# Nanobody replacements against a MerR-type protein

The starting design is a nanobody that lies against its target mainly through CDR3. The target is an HTH MerR-type domain-containing protein from Actinomycetes, possibly just one domain of it. Every structure and outcome here is computed, with no experiment to confirm it.

Target: MRIGEFARRTGVSERALRYYEEQGLLTPERRPSGYRVYGDADVAAVRRIRILLGAGLNTAQILEILPCIVDEDGWLTPDCPELVEALREQRARIDSAIGELESTRANLDTIIGREKAAVSRGTRPPS

Starting nanobody: QVQLQESGGGLVAAGGSLRLSCAASGNIDDFYLMGWYRQAPGKERELVASIFDDGTTNYADSVKGRFTISRDNAKNTVYLAMASLKPEDTAVYYCAASMAEFNPFLSGLANVLDYWGQGTQVTVSS

Folding the sequences together gives this model.
């Protein structure tokens, strides 16, 4: 299939597909006329790229770890220590972001708790 | 090869304004996201503002209401209008971009961006 149909089937823009090829993440076949032809292997490759981008890896990181990935039961299985380390580093970045959100929630809980403490001291007695 | 070039940094008094520009050049059709990140001495690089290909914007809480990200009709140049500047805004400001369609909720993580400029210094004196 050509890039337009492939973009529709994968849910990825033509811009992103050309970028993935430029970065070495996709290698679609070319006809003698020069236009790109995509097949089922390319659908699977885009699926893997999207999972890894969804986990917050950039295209340079994905390119380095692709040889270490096996597709099993619709999910990705890391096959080397370098991939596992990269995934752990990304997990740590996400953990830090979660910690900041938890701090924000704790600040709100403190503010809400001050209202409850004021009510309990009789500033607004229950009826 | 994509190159990002920042301009418009400098020294400004507290309460002042600056406008940063970032021009993208090279082999690029368009970008999924372009944005501004900053790094103060001894701190990690943090999101300031970003703009997606659909025009959606995102701002750090610390700059909301003071900074405005925009792009021109060419789509390969973005601006950061910075008003009511504070000494705490002192940092190196980096332009960053990606053409990969990553999870948009991760735009606050600097590692998701594929391309980075060299940075422009913004110094806000008290």
């Amino acid at each position: 299939m050509r890039i337009g149909e492939f973009a529709r089937r994968t849910g990825v823009s033509e811009r992103a597909l050309r970028y993935y090829e430029e970065q070495g993440l996709l290698t679609p076949e070319r006809r003698p006329s020069g236009y790109r032809v995509y097949g089922d292997a390319d659908v699977a490759a885009v699926r893997r790229i999207r999972i890894l981008l969804g986990a917050g890896l950039n295209t340079a990181q994905i390119l380095e770890i692709l040889p270490c990935i096996v597709d099993e039961d619709g999910w990705l299985t890391p096959d080397c220590p370098e991939l596992v380390e990269a995934l752990r580093e990304q997990r740590a970045r996400i953990d830090s972001a979660i910690g900041e959100l938890e701090s924000t929630r704790a600040n709100l809980d403190t503010i809400i708790g001050r209202e409850k403490a004021a009510v309990s001291r009789g500033t607004r007695p229950p009826s | 090869q994509v190159q990002l070039q920042e301009s418009g940094g400098g020294l400004v008094a507290a309460g002042g304004s600056l406008r940063l520009s970032c021009a993208a050049s090279g082999n690029i059709d368009d970008f999924y996201l372009m944005g501004w990140y900053r790094q103060a001495p001894g701190k990690e690089r943090e999101l300031v503002a970003s703009i997606f290909d659909d025009g959606t914007t995102n701002y750090a809480d610390s700059v909301k209401g003071r900074f405005t990200i925009s792009r021109d009709n060419a789509k390969n140049t973005v601006y950061l209008a910075m008003a009511s500047l504070k000494p705490e805004d002192t940092a190196v400001y980096y332009c960053a971009a990606s053409m990969a369609e990553f999870n948009p909720f991760l735009s606050g993580l600097a590692n998701v961006l594929d391309y980075w400029g060299q940075g422009t210094q913004v110094t806000v004196s008290s």

Numbering is sequential along each chain, not by an antibody scheme. The binder's CDR3 reaches from the target's helical Arg15 and Tyr19, past Leu53 and the loop at Gly56, to Gln90 and Arg93 on another helix. The binder's Asp29 (CDR1) and Asp53 (CDR2) form salt bridges with target Arg18 and Arg15, respectively.

Each mutant is made from the best design so far, the incumbent, and compared with it. All replacements are in the binder.

## Mutant 1

Problem: What does Phe31Arg in CDR1 do?

Solution: It ranks far worse and is dropped. Phe31 only grazes target Arg15, yet the mutant has no reliable pose. A positive charge beside that arginine may be repelled.

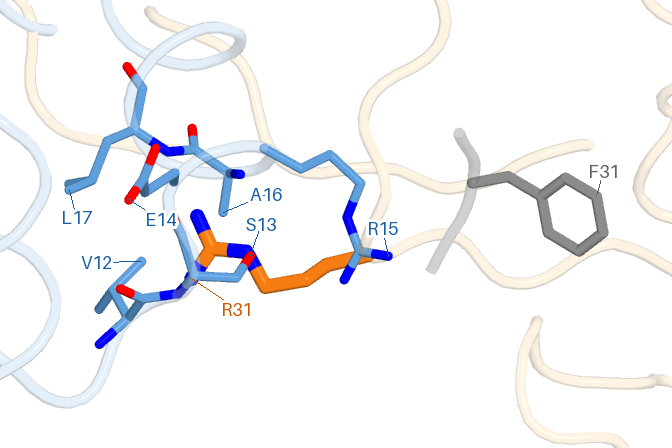
Phe31Arg near target Arg15, overlaid on the incumbent's pose, with the old side chain gray, the new one orange and target residues blue. The close-ups each come from a single predicted structure, whose polar contacts are dashed; the discussion ignores those that don't recur across predictions.

## Mutant 2

Problem: How do Asn111Lys, Leu113Met and Tyr115Lys in CDR3 fare?

Solution: The trio is predicted to be very damaging and is discarded. Asn111 hydrogen-bonds to target Gly56, Asn58 and Gln90, Leu113 brushes Asn58, and Tyr115 both packs against and hydrogen-bonds to Tyr19. Lysines may copy these contacts poorly, but the mutant's placement is too uncertain to tell.

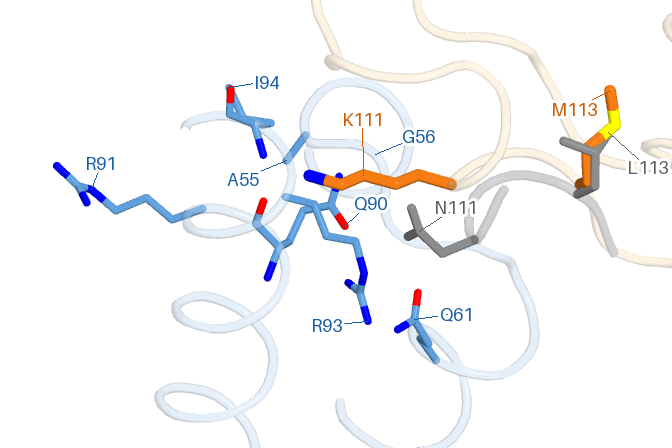
Asn111Lys and Leu113Met near target Gly56, Gln90 and Arg93, overlaid on the incumbent's pose.

## Mutant 3

Problem: What follows from Asp53Trp in CDR2 with Asp114Phe in CDR3?

Solution: The modelled interface deteriorates sharply, so the incumbent stays. Asp53 pairs with target Arg15, and Asp114 hydrogen-bonds to Tyr19 and Thr59. Aromatic rings cannot reproduce those carboxylate interactions, and no dependable pose emerges.

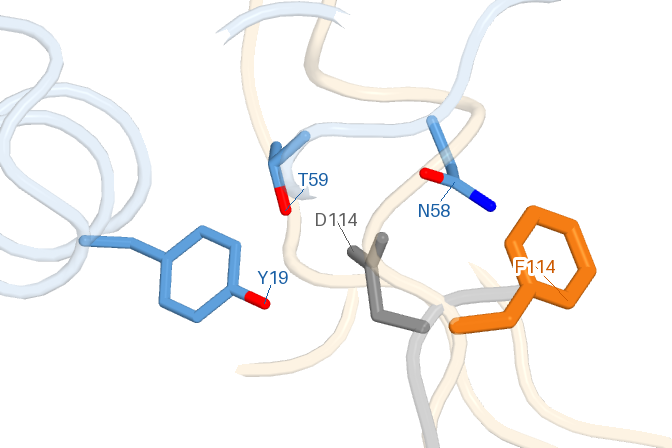
Asp114Phe near target Tyr19 and Thr59, overlaid on the incumbent's pose.

## Mutant 4

Problem: What is the effect of Asn111Lys with Val112Pro in CDR3?

Solution: This pair ranks far worse and is set aside. Asn111 bonds to the target loop where Val112 rests on Gly56. Lysine removes the amide and proline restricts the backbone, so either could explain why the mutant cannot be placed confidently.

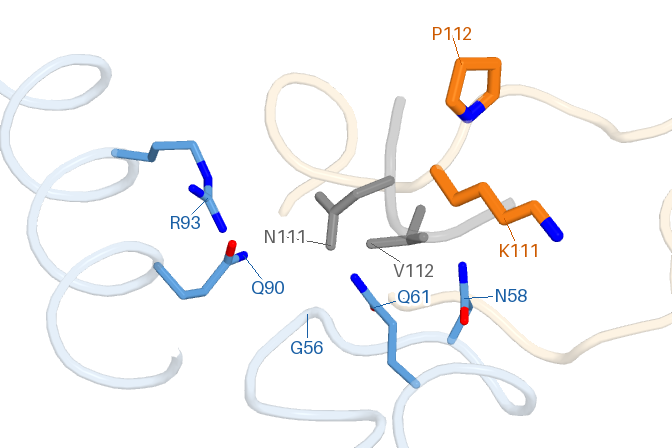
Asn111Lys and Val112Pro near target Gly56, Asn58 and Gln90.

## Mutant 5

Problem: How do Asp30Trp in CDR1 and Val112Lys and Tyr115Phe in CDR3 perform?

Solution: They are predicted to be strongly harmful and are not kept. Asp30 skims target Arg15, Val112 lies on Gly56, and Tyr115 hydrogen-bonds to Tyr19. With no trustworthy pose, the added bulk, altered charge and missing hydroxyl cannot be judged separately.

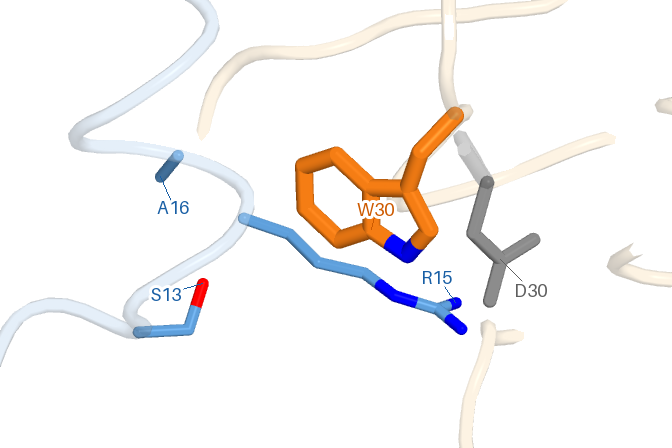
Asp30Trp near target Ser13, Arg15 and Ala16.

## Mutant 6

Problem: What comes of Tyr32Glu in CDR1 with Ala100Glu in CDR3?

Solution: The mutant ranks far below the incumbent and is dropped. Tyr32 has only glancing contact with target Arg15, while Ala100 nestles against Leu53. A long, charged side chain may suit that nonpolar spot badly, though the new pose is unresolved.

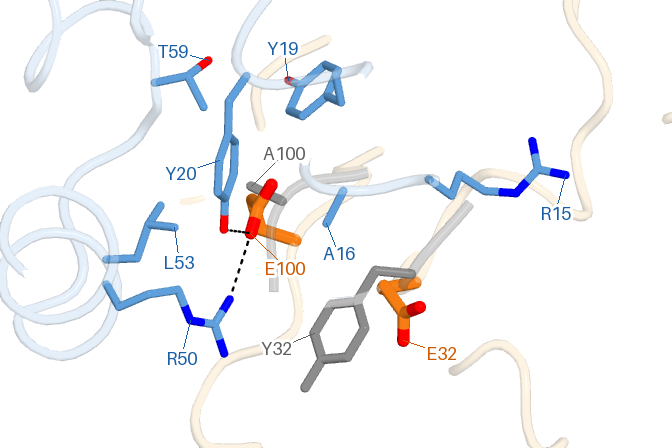
Ala100Glu and Tyr32Glu near target Arg15, Tyr19 and Leu53.

## Mutant 7

Problem: What does Asn103Pro in CDR3 do?

Solution: The modelled interface improves greatly, making this the incumbent. Proline packs against target Gly54 just as asparagine does. The gains lie elsewhere: binder Glu101 adds a hydrogen bond to the backbone of target Ser13, and binder Leu106 settles onto Gly54. Proline's ring plausibly holds CDR3 in a shape that fits.

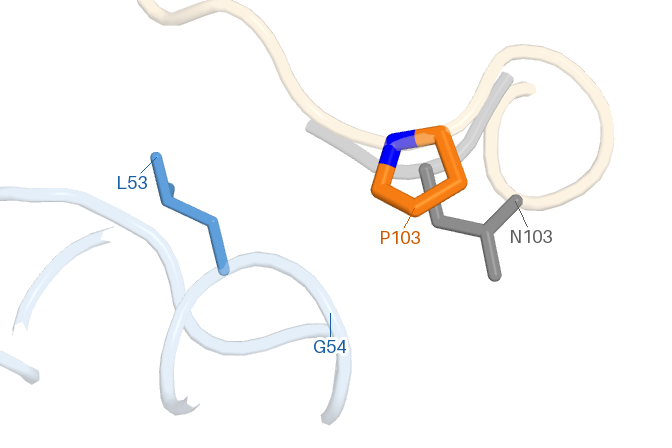
Asn103Pro near target Leu53 and Gly54.

## Mutant 8

Problem: How does Asp53Asn in CDR2 fare?

Solution: It is predicted to be harmless but no advance, so Asp53 stays. The salt bridge to target Arg15 fades to a light touch, while the backbone of binder Met99 gains a hydrogen bond to that arginine. The bridge seems dispensable, perhaps because the new bond compensates.

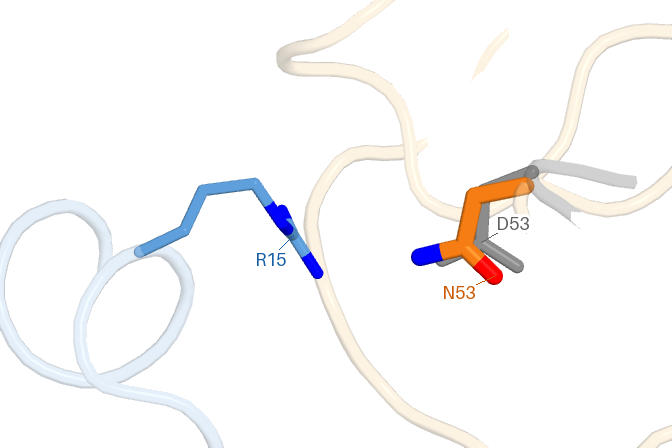
Asp53Asn beside target Arg15.

## Mutant 9

Problem: What follows from Ala100Phe, Glu101Phe and Pro103Ser in CDR3?

Solution: The set ranks far worse and is discarded. Ala100 sits on target Leu53 and Pro103 on Gly54, while Glu101 engages Ser13, Arg15, Ala16 and Tyr20. Crowding, lost polar bonds or a looser loop could each explain the lack of a convincing pose.

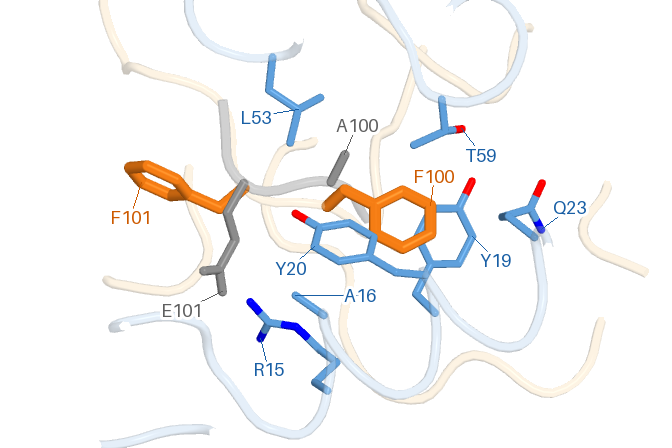
Glu101Phe and Ala100Phe near target Arg15, Tyr20 and Leu53, overlaid on the incumbent's pose.

## Mutant 10

Problem: What is the effect of Leu33Val in CDR1 with Met99Tyr in CDR3?

Solution: The pair is predicted to be advantageous, and both are carried forward. Met99 packs against target Tyr19 alone, whereas tyrosine also covers Arg15, as suits a ring that can lie against arginine's flat end. Binder Asp29 gains packing on Arg15 and Phe102 on target Leu53, although binder Tyr115 loses its hydrogen bond to Tyr19. Neither residue at 33 makes steady contact, but an indirect contribution remains possible.

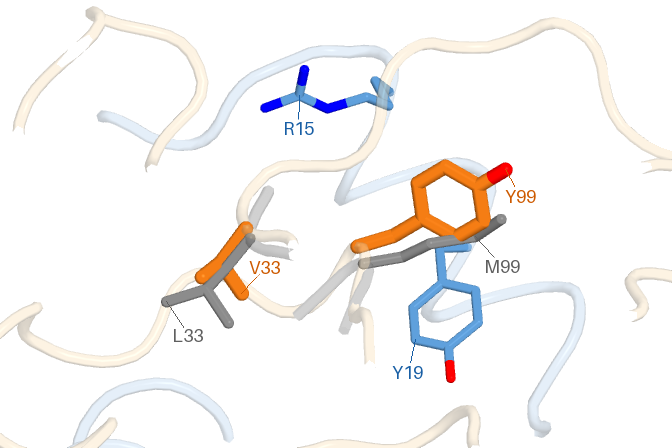
Met99Tyr and Leu33Val, with target Arg15 and Tyr19.

## Mutant 11

Problem: How do Tyr99Gln, Leu109Val and Val112Ser in CDR3 perform?

Solution: The modelled interface deteriorates markedly, and the incumbent stands. Gln99 keeps target Tyr19 but releases Arg15, and binder Asp30 loses its backbone hydrogen bond to that arginine. Val109 packs on target Arg93, where Leu109 merely grazes nearby helix residues, and Ser112 trades packing on Gly56 for a hydrogen bond. Binder Ala100 and Leu106 also gain contacts, but these apparently cannot offset the losses.

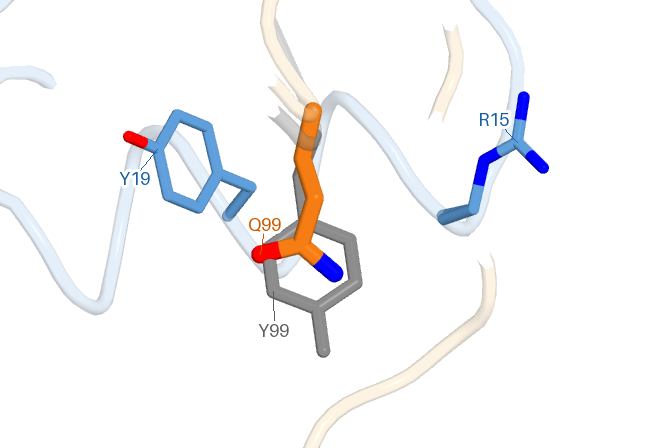
Tyr99Gln beside target Arg15 and Tyr19.

## Mutant 12

Problem: What comes of Tyr99Arg, Ala100Ser and Tyr115Ile in CDR3?

Solution: The mutant ranks much worse and is not kept. Arg99 retains target Tyr19 and forms a salt bridge with Glu22, but leaves Arg15. Ser100 only brushes Leu53, and Ile115 loses the packing on Tyr19. The binder shifts, with its Asp29 and Asp30 giving up contacts to Arg15 and its Glu101 a bond to Ser13. One new salt bridge seems a poor trade for so much fit.

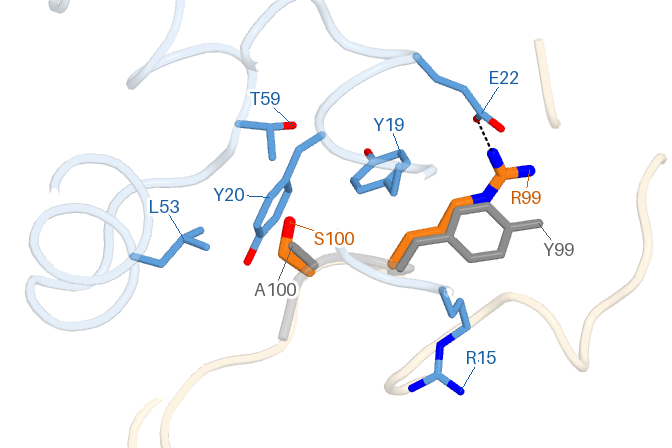
Ala100Ser and Tyr99Arg near target Arg15, Tyr19, Glu22 and Leu53.

## Mutant 13

Problem: How does Tyr32Gln in CDR1 fare with Asp114Lys in CDR3?

Solution: The combination is predicted to be highly damaging and is dropped. Tyr32 just reaches target Arg15, whereas Asp114 hydrogen-bonds to Tyr19 and Thr59. Lysine cannot accept such bonds, a possible reason why no firm pose is found.

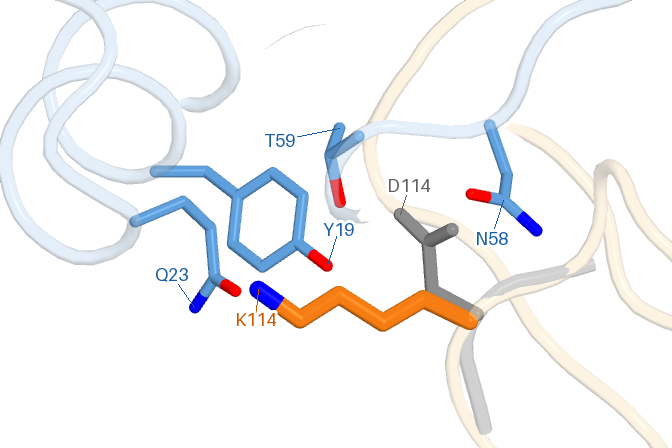
Asp114Lys near target Tyr19 and Thr59, overlaid on the incumbent's pose.

## Mutant 14

Problem: What follows from Tyr32Pro in CDR1, Asp53Trp in CDR2 and Asp114Gly in CDR3?

Solution: The incumbent stays, as this mutant ranks far worse. Positions 32 and 53 both change beside target Arg15, and glycine removes the side chain that bonds to Tyr19 and Thr59. The pose is again uncertain, leaving the cause open.

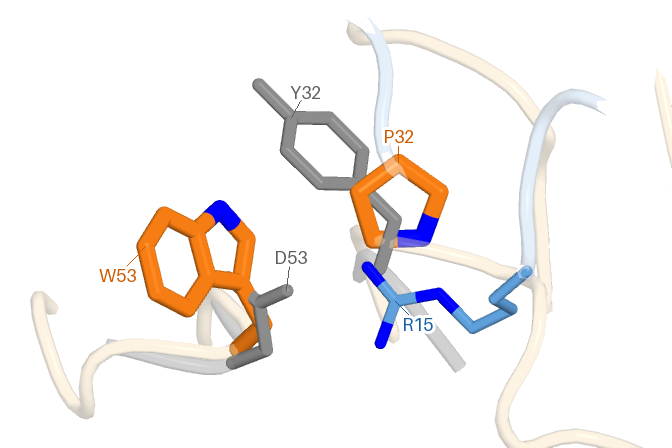
Asp53Trp and Tyr32Pro near target Arg15, overlaid on the incumbent's pose.

## Mutant 15

Problem: What is the effect of Asp30Ser in CDR1 with Gly108Ile and Leu109Phe in CDR3?

Solution: The modelled interface improves, and all three are kept. Phe109 packs against target Arg93, Ile94 and Ala97, on a helix that Leu109 only skims. Ile108 brushes Ala97, where glycine has no steady contact, while Ser30 loses Asp30's backbone hydrogen bond to Arg15. Fuller nonpolar coverage of the helix is a plausible cause, though no replacement is tested alone.

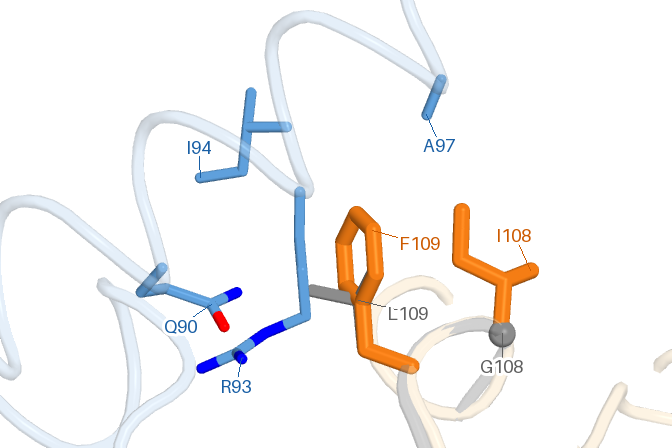
Leu109Phe and Gly108Ile near target Arg93, Ile94 and Ala97.

## The resulting design

The best design overall is mutant 15, which ranks far better than the start and has a confidently predicted interface. It carries Asp30Ser, Leu33Val, Met99Tyr, Asn103Pro, Gly108Ile and Leu109Phe.

Final nanobody: QVQLQESGGGLVAAGGSLRLSCAASGNIDSFYVMGWYRQAPGKERELVASIFDDGTTNYADSVKGRFTISRDNAKNTVYLAMASLKPEDTAVYYCAASYAEFPPFLSIFANVLDYWGQGTQVTVSS

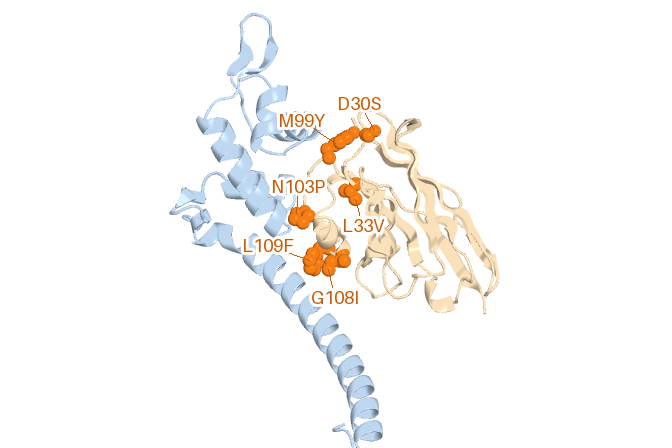
The final complex, with the target pale blue, the binder pale orange and side chains that differ from the start as orange spheres.

## What this target wants

The predictions favor a CDR3 with proline at binder position 103, the only gain traced to a single replacement. Small Ala100 and nonpolar Phe102 and Leu106 join it on target Leu53 and Gly54. Aromatic rings appear to suit position 99, across target Arg15 and Tyr19, and position 109, along the Arg93 helix. Binder Val112 covers target Gly56, and Tyr115 adds packing on Tyr19.

The favored designs also keep their polar anchors: binder Asp29 to target Arg18, Glu101 to Ser13, Asn111 to the Gly56 loop and Gln90, and Asp114 to Tyr19 and Thr59. The charge on binder Asp53 appears optional.

The predictions argue against arginine at binder position 31. More tentatively, since these changes come only in combinations, they disfavor enlarging Ala100, removing the ring at 99, or replacing Glu101, Asn111, Val112, Asp114 or Tyr115.